Target, a bacterial YjbQ family protein: MKITFMTTKHETLSLRTSGEFQFLDITDDALKLVARSGIKNGLLNVQTLHTTAAIIVNENEPLLLDDFRKHLEELCSKEKDYKHDDFSVRTVNMCDGECANGHAHCKAAHLAANAVLNVLHGKLQLGTWQRILFVELDRARDRKVQLLVLGE

Starting minibinder, 73 residues: QFDFSDEFEAEMRQLLKESGLDAEFEALVNSNGQATEAEYEALYEKYKAQNGAKNPTDAGNIKAFLYGAYEQQ

A model of the two together, with the target as the first chain:
């Protein structure tokens, strides 16, 4: 009979974004956590805590990123009217100094708040061109990303 | 003795060997804790220069391994 203990390791990244549609490659941070965890087989979850940001796994190629910006802007233009941004009507979750960000919420809804990736043989499993990208959809902000690896 | 899994460590050592950098790594690890952060960083930069464009994941893993080795000495 084999007895194996599941363990977890986690890290919170503090990121400083420079503006709307910044893509930050956080793959090396994930590789570092997985490597130092000592976990051979398991899962990594990468998760943003923000409703105007996203996590994607895709190619970090500058022209492709321009295509993503164009596509998301076509879906959820910053220039459209959003009921969330009508500060004369909205009462729920209002804060002083609210900025119009309905477009960013809507763009985030087409993406994901997290990614789950396999860990096998002590290594995070990534295809040749896969990078873990944090996507800023609103404006320059301080952001948090949680990394958690669970396994044996 | 490192916090890395045995499988991860064995693979990182093999990558360094394939790049001709294993002797330099062993000199740092066998320095009785005297190797500097800059020496480990320089070794990483040599690996990255040879391999980073064609396999960025291997370079990222080597980075984690080398900086971790420094931190654990």
């Amino acid at each position: 009979m084999k007895i194996t203990f599941m363990t977890t390791k986690h890290e919170t990244l503090s990121l400083r974004t420079s503006g709307e549609f910044q893509f930050l490659d956080i793959t090396d941070d994930a590789l570092k956590l997985v490597a130092r965890s000592g976990i051979k087989n398991g899962l990594l979850n990468v998760q943003t805590l923000h409703t105007t940001a996203a996590i994607i796994v895709n190619e970090n190629e500058p022209l492709l990123l321009d295509d993503f910006r164009k596509h998301l802007e076509e879906l959820c233009s910053k220039e459209k009217d959003y009921k969330h941004d009508d500060f004369s009507v909205r009462t729920v979750n209002m804060c002083d100094g609210e900025c119009a960000n309905g477009h960013a919420h809507c763009k985030a809804a087409h993406l994901a708040a997290n990614a789950v990736l396999n860990v096998l043989h002590g290594k995070l499993q990534l295809g040749t061109w896969q990078r873990i990208l944090f996507v800023e959809l609103d404006r320059a902000r301080d952001r948090k990303v949680q990394l958690l690896v669970l396994g044996e | 003795q490192f916090d890395f899994s045995d499988e991860f460590e064995a693979e990182m050592r093999q990558l360094l060997k394939e790049s001709g950098l294993d002797a330099e790594f062993e000199a740092l690890v066998n320095s009785n804790g005297q190797a500097t952060e800059a020496e480990y960083e320089a070794l990483y930069e040599k690996y990255k220069a040879q391999n980073g464009a064609k396999n960025p994941t291997d370079a990222g893993n080597i980075k984690a391994f080398l900086y971790g080795a420094y931190e654990q000495q």

The site on the target spans a helix carrying D28, L31, K32, A35 and R36, the stretch from G38 to K40 just after it, and a long loop from H121 to Q130 that leads into R131. The binder meets it with its N-terminal loop, helix 1 and helix 4. Every structure and outcome here comes from prediction, and nothing has been measured. Each variant changes the binder and is compared with the incumbent, the best design so far.

## Serine 5 and glutamate 71

S5Q+E71Q changes a loop serine resting against the target's G38 and K40, and a helix 4 glutamate paired with the target's R36. The modelled interface deteriorates sharply, leaving no reliable pose. Glutamine may be too long at 5, and it cannot form a salt bridge at 71. Either could be responsible.

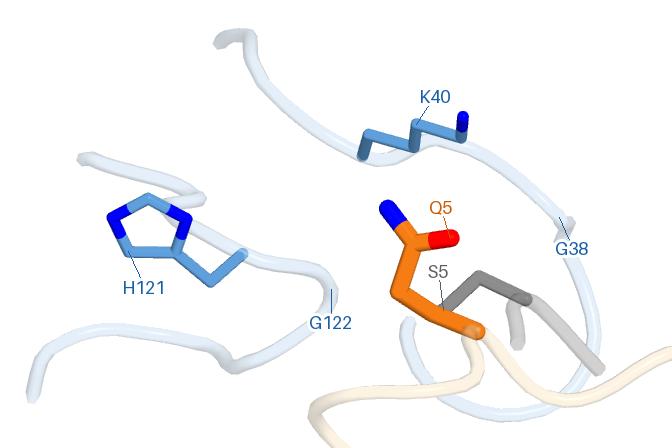
S5Q beside the target's G38, K40, H121 and G122, with the old side chain gray, the new one orange and target residues blue. Throughout, dashed lines are the polar contacts of just the one model drawn; the description keeps to bonds found in a majority of the models.

## Glutamate 11 and asparagine 61

In the starting design, E11 forms a salt bridge with the target's K123, while N61 grazes the target's L31 and K123. With E11Q+N61W, the modelled interaction gets much weaker, and the binder cannot be placed with confidence. Removing a charge and adding a bulky ring near the same lysine may both contribute.

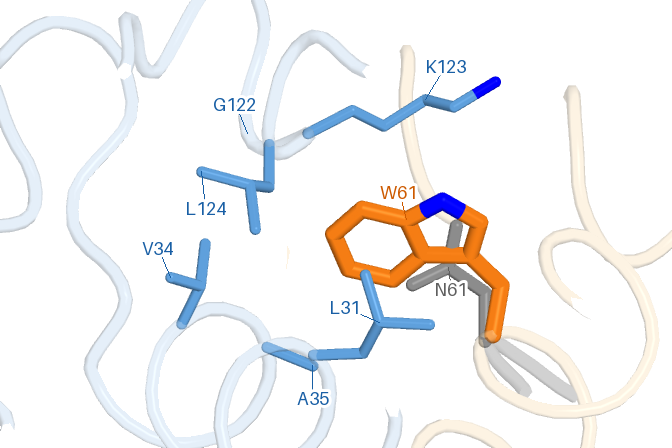
N61W among the target's L31, A35, K123 and L124.

## Serine 5 and tyrosine 67

S5A+Y67E trims the serine beside the target's G38 and K40 and replaces a tyrosine with no steady target contact. The modelled interface improves, and this variant becomes the incumbent.

E67 forms a salt bridge with the target's K32, while A5 only brushes the loop. The binder's E7 gains a hydrogen bond to the target's H121, and F2 takes over from F4 against the target's R36. The added charge pair is a plausible cause, though neither change is tested alone.

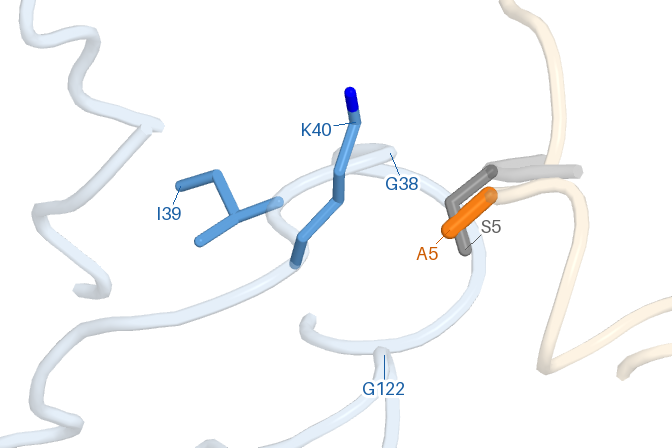
S5A next to the target's G38, I39, K40 and G122.

## Glycine 60 and alanine 64

G60N+A64S alters two small residues on helix 4: G60 skims the target's D28 and L31, and A64 leans on its K32. The modelled interaction becomes far weaker, with no trustworthy pose. Where two helices approach closely, extra polar atoms may find neither room nor partners.

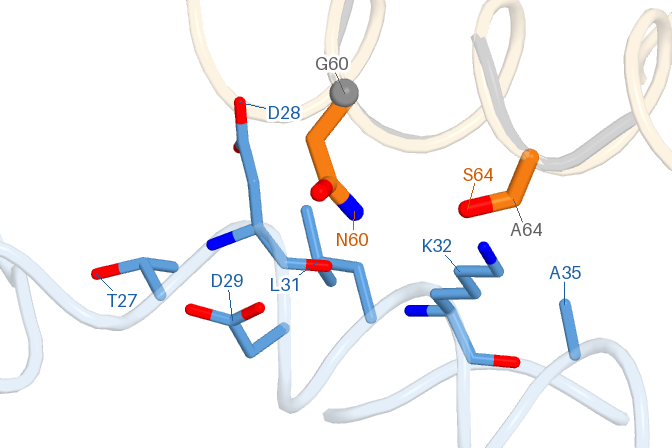
G60N+A64S laid onto the earlier design's pose, near the target's D28, L31, K32 and A35.

## Positions 7, 56, 61 and 67

E7A+P56I+N61W+E67L replaces the partners of the target's H121 (E7) and K32 (E67), along with P56 and N61, which lie lightly against the target's R131 and L31/K123 respectively. The modelled interface deteriorates badly. No dependable pose emerges, and trading polar pairings for hydrophobic side chains is only one possible reason.

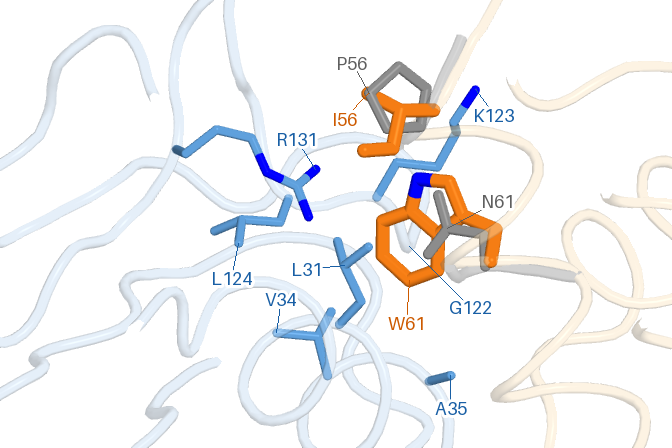
N61W and P56I with the target's L31, K123, L124 and R131.

## Aspartate 3 and glycine 60

The binder's D3 just reaches the target's G38, and G60 sits near the target's D28 and L31. D3E+G60S makes the modelled interaction weaker.

E3 stays peripheral, while S60 hydrogen-bonds to the target's D28 and R131. Binder residues 55 to 57 gain contacts along the target's long loop, but T57 leaves the target's L31, and both A64 and E67 lose its K32. The new hydrogen bonds apparently do not repay those losses.

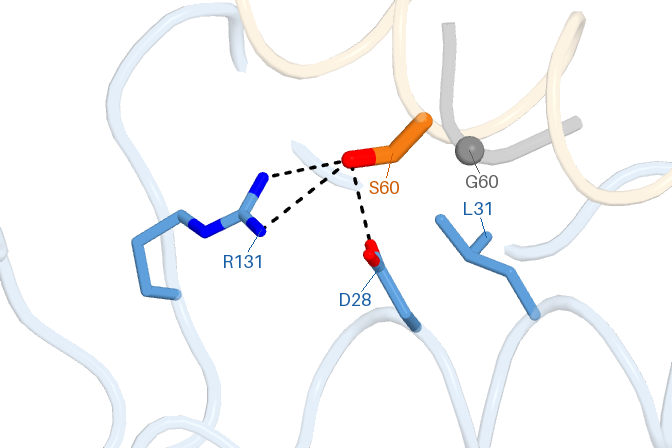
G60S with the target's D28, L31 and R131.

## Threonine 57 and asparagine 61

T57V+N61W changes neighbours on helix 4 that both touch the target's L31, T57 firmly and N61 faintly. A large deterioration of the modelled interface follows, and the pose is uncertain. Tryptophan at 61 has now accompanied three such results. It may be too large, but it never appears without other changes.

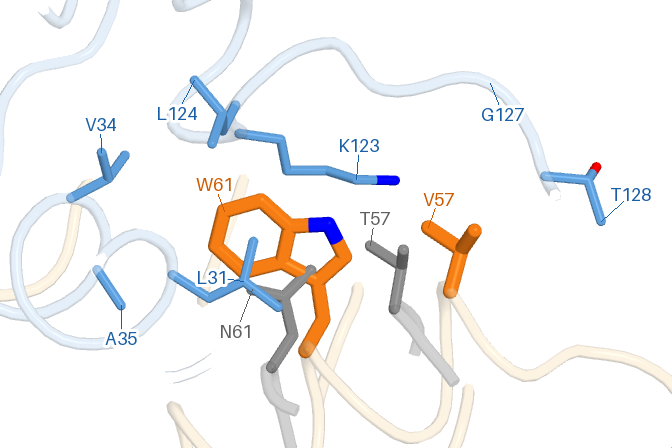
N61W+T57V near the target's L31, K123, L124, G127 and T128.

## Positions 2, 7, 8 and 64

F2Q+E7T+F8Y+A64V changes residues that contact, in order, the target's R36, H121, A35/G122/K123 and K32. The modelled interaction gets far weaker, with no convincing placement. A hydroxyl added at 8 or a branched side chain at 64 could disturb close packing, but the four changes cannot be separated.

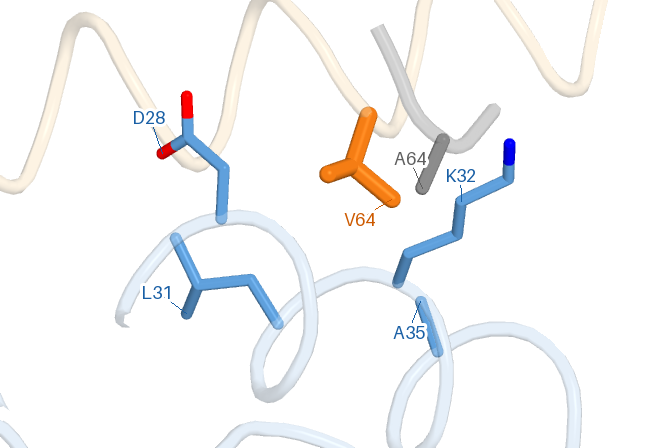
A64V facing the target's D28, L31, K32 and A35.

## Phenylalanine 2 and alanine 5

F2W+A5V enlarges the ring lying on the target's R36 and the alanine brushing its G38 to K40 stretch. The modelled interface deteriorates.

W2 reaches the target's K32 as well as R36, V5 presses on its G38, K40 and G122, and the binder's D3 makes a backbone hydrogen bond with R36. However, E71 loses its salt bridge to that arginine, which may outweigh the extra packing.

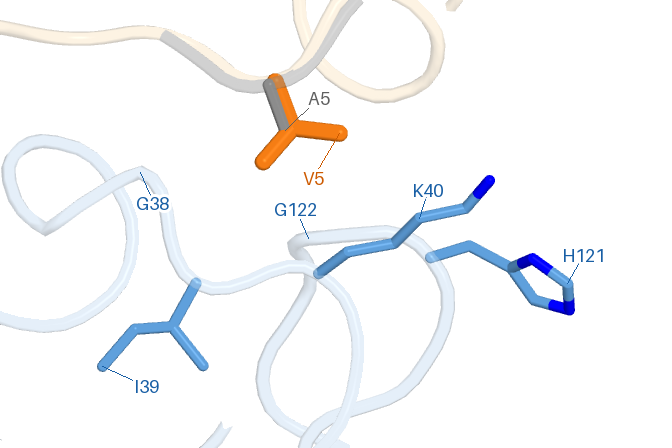
A5V against the target's G38, K40 and G122.

## Methionine and glutamine on helix 4

G60M+A64Q puts long side chains where glycine skims the target's D28 and L31 and alanine meets its K32. The modelled interaction is much weaker.

M60 contacts the target's T27, L31 and R131, and Q64 its L31 and K32. P56 and T57 engage the target's long loop, but T57 leaves the target's L31 and E67 loses its salt bridge. As with G60S, added bulk may displace helix 4.

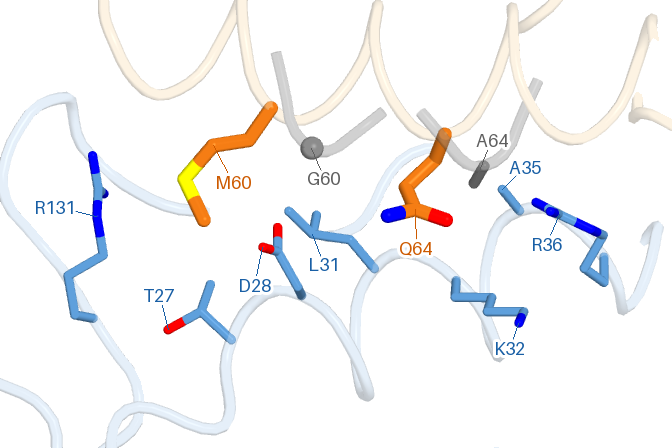
A64Q+G60M with the target's T27, L31, K32 and R131.

## Glutamate 67 and glycine 68

E67D+G68N shortens the acid paired with the target's K32 and adds an amide where glycine grazes the target's R36. The modelled interface deteriorates markedly. D67 makes no salt bridge and merely brushes R36, while N68 finds no steady partner. Aspartate keeps the charge but seems to lack the reach.

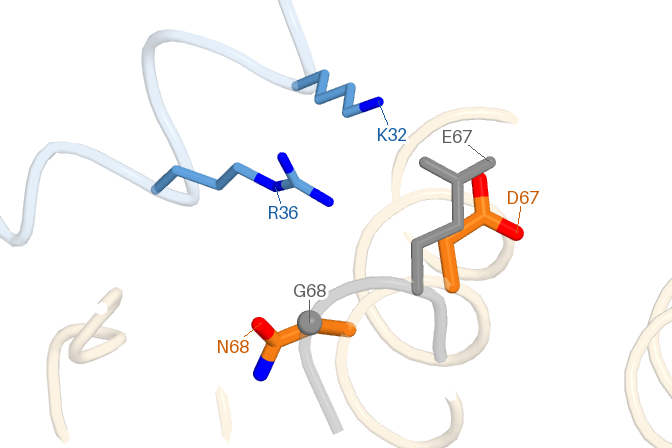
E67D+G68N near the target's K32 and R36.

## Positions 2, 7, 11 and 71

F2Y+E7D+E11M+E71G changes the ring on the target's R36 and the glutamates paired with its H121, K123 and R36. The modelled interaction gets substantially weaker.

Y2, D7 and M11 still lie against the target, but the hydrogen bond at 7 and the salt bridges at 11 and 71 are gone. Packing alone appears to be a poor substitute for these pairings.

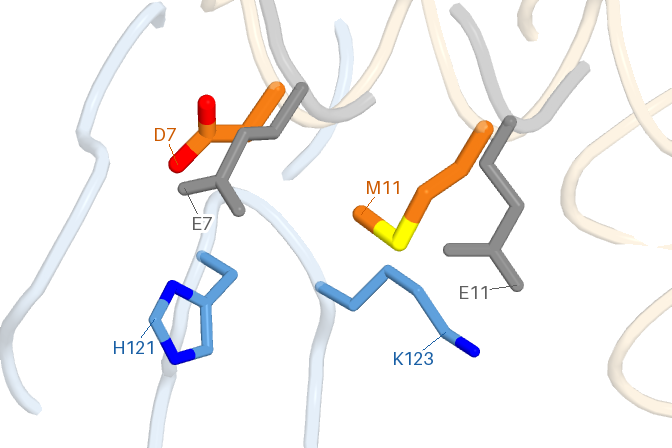
E11M and E7D beside the target's H121 and K123.

## Positions 5, 7, 11 and 71

A5G+E7K+E11D+E71M removes the methyl group near the target's G38 and again alters the glutamates that meet its H121, K123 and R36. The modelled interface deteriorates severely, and no pose is credible. Replacing acids with lysine and methionine probably suits this basic surface poorly, and glycine may loosen the binder's loop.

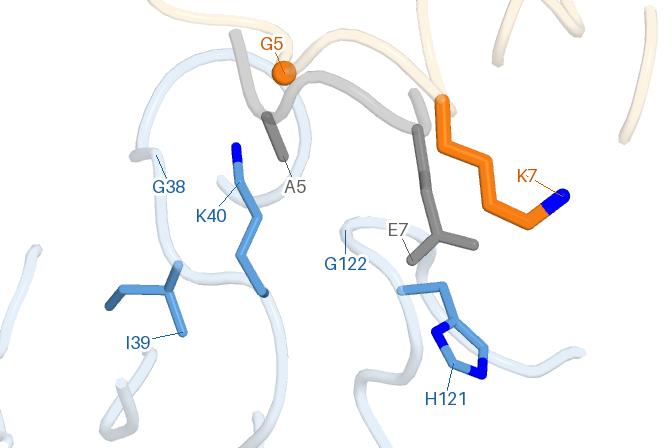
A5G and E7K near the target's G38, K40, H121 and G122.

## Phenylalanine 4 and asparagine 61

F4 rests on the target's A35, and N61 has slight contact with its L31 and K123. Under F4L+N61Q, the modelled interaction becomes far weaker.

The pose shifts, and L4 lands on the target's K40. Q61 lies against the target's L31 and K123 and hydrogen-bonds to its L124 backbone. P56 and T57 gain loop contacts, while F2, T57 and A64 lose theirs with the target helix. The F4 ring may have helped hold the earlier pose.

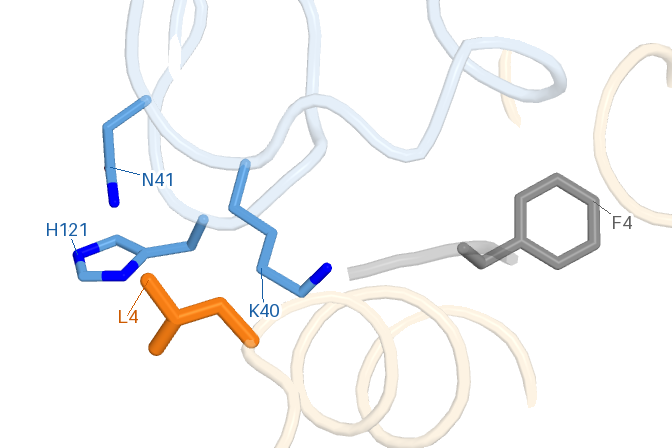
F4L, with the old binder laid onto the new pose, near the target's K40, N41 and H121.

## Aspartate 3 and alanine 53

D3K+A53E reverses a charge that just reaches the target's G38 and replaces a helix 3 alanine with no steady target contact. The modelled interaction gets stronger, making this the new incumbent. K3 remains marginal and E53 has no lasting partner on the target, so the contacts do not explain the gain.

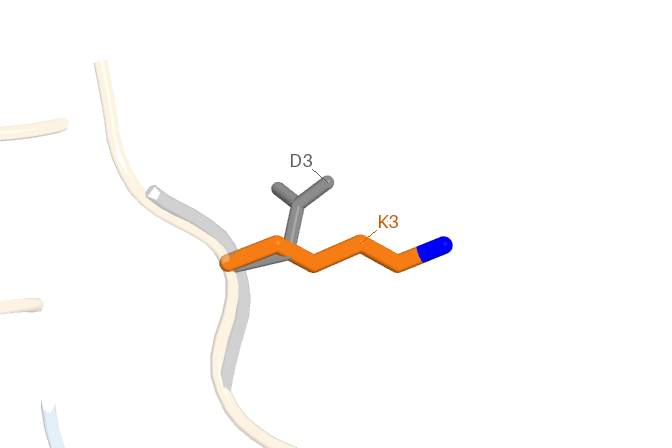
D3K, with no target residue close enough to be drawn.

## Positions 39, 41, 61 and 68

E39D+E41D+N61Y+G68V shortens two helix 3 acids that lack steady target contacts. It also replaces N61, now resting on the target's L31, and G68, which grazes its R36. The modelled interface improves, and all four changes are kept.

Y61 fits against the target's L31, K123 and L124 and hydrogen-bonds to the backbone of its L124 and L126. V68 covers the target's K32 and R36, while D39 and D41 stay off the interface. A5 settles on the target's K40, P56 on its W129 and T57 on its L126, as F2, T57 and A64 give up earlier helix contacts.

Tyrosine's combination of ring and hydroxyl seems well suited here, and valine offers packing for the basic side chains' carbon stems. No change is isolated, however. Unlike the G60S and G60M variants, this one gains the loop contacts while keeping the E67 salt bridge.

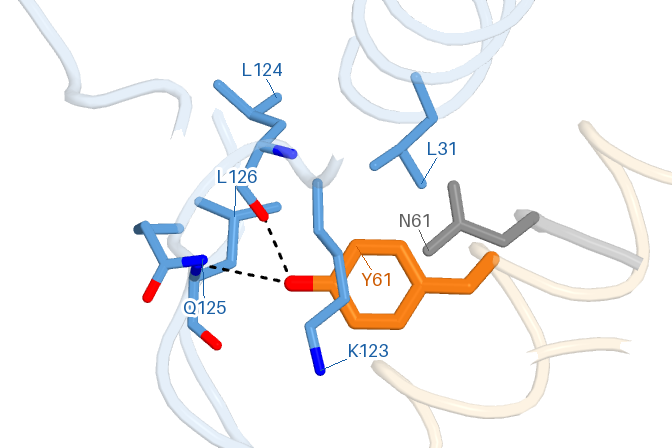
N61Y with the target's L31, K123, L124, Q125 and L126.

## What the target wants

The best design carries S5A+Y67E, D3K+A53E and E39D+E41D+N61Y+G68V. Its modelled interaction is far stronger than the start's, and its interface is confidently predicted.

Final sequence: QFKFADEFEAEMRQLLKESGLDAEFEALVNSNGQATEADYDALYEKYKAQNGEKNPTDAGYIKAFLEVAYEQQ

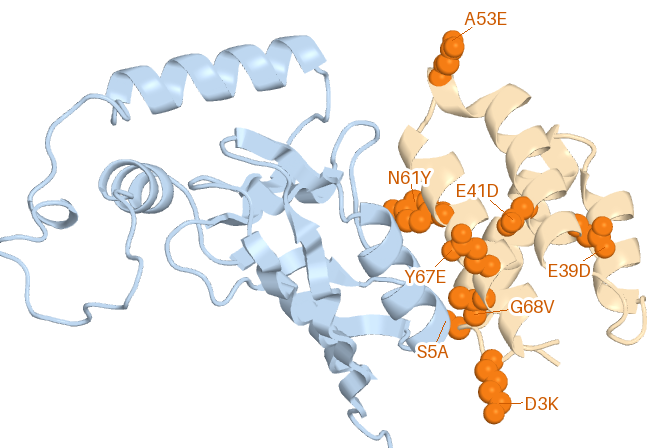
The final complex, with the target pale blue, the binder pale orange and side chains that differ from the start as orange spheres.

The predictions favor glutamates facing the target's histidine and basic residues: binder E7 with H121, E11 with K123, E67 with K32, and E71 with K32 and R36. The binder's K63 adds a complementary pairing with the target's D28.

For packing, they favor phenylalanines at binder positions 4 and 8 over the target's A35, tyrosine at 61 between the target's L31 and its long loop backbone, and valine at 68. The binder's P56 lies on the target's W129, and T57 hydrogen-bonds to the backbone of its G127 and T128. Small residues are favored at binder positions 5, 60 and 64.

The predictions argue against shortening or neutralizing the interface glutamates, enlarging G60 or A64, placing tryptophan at 61, and adding contacts at the cost of a salt bridge. Since every variant combines changes, each of these preferences remains an inference.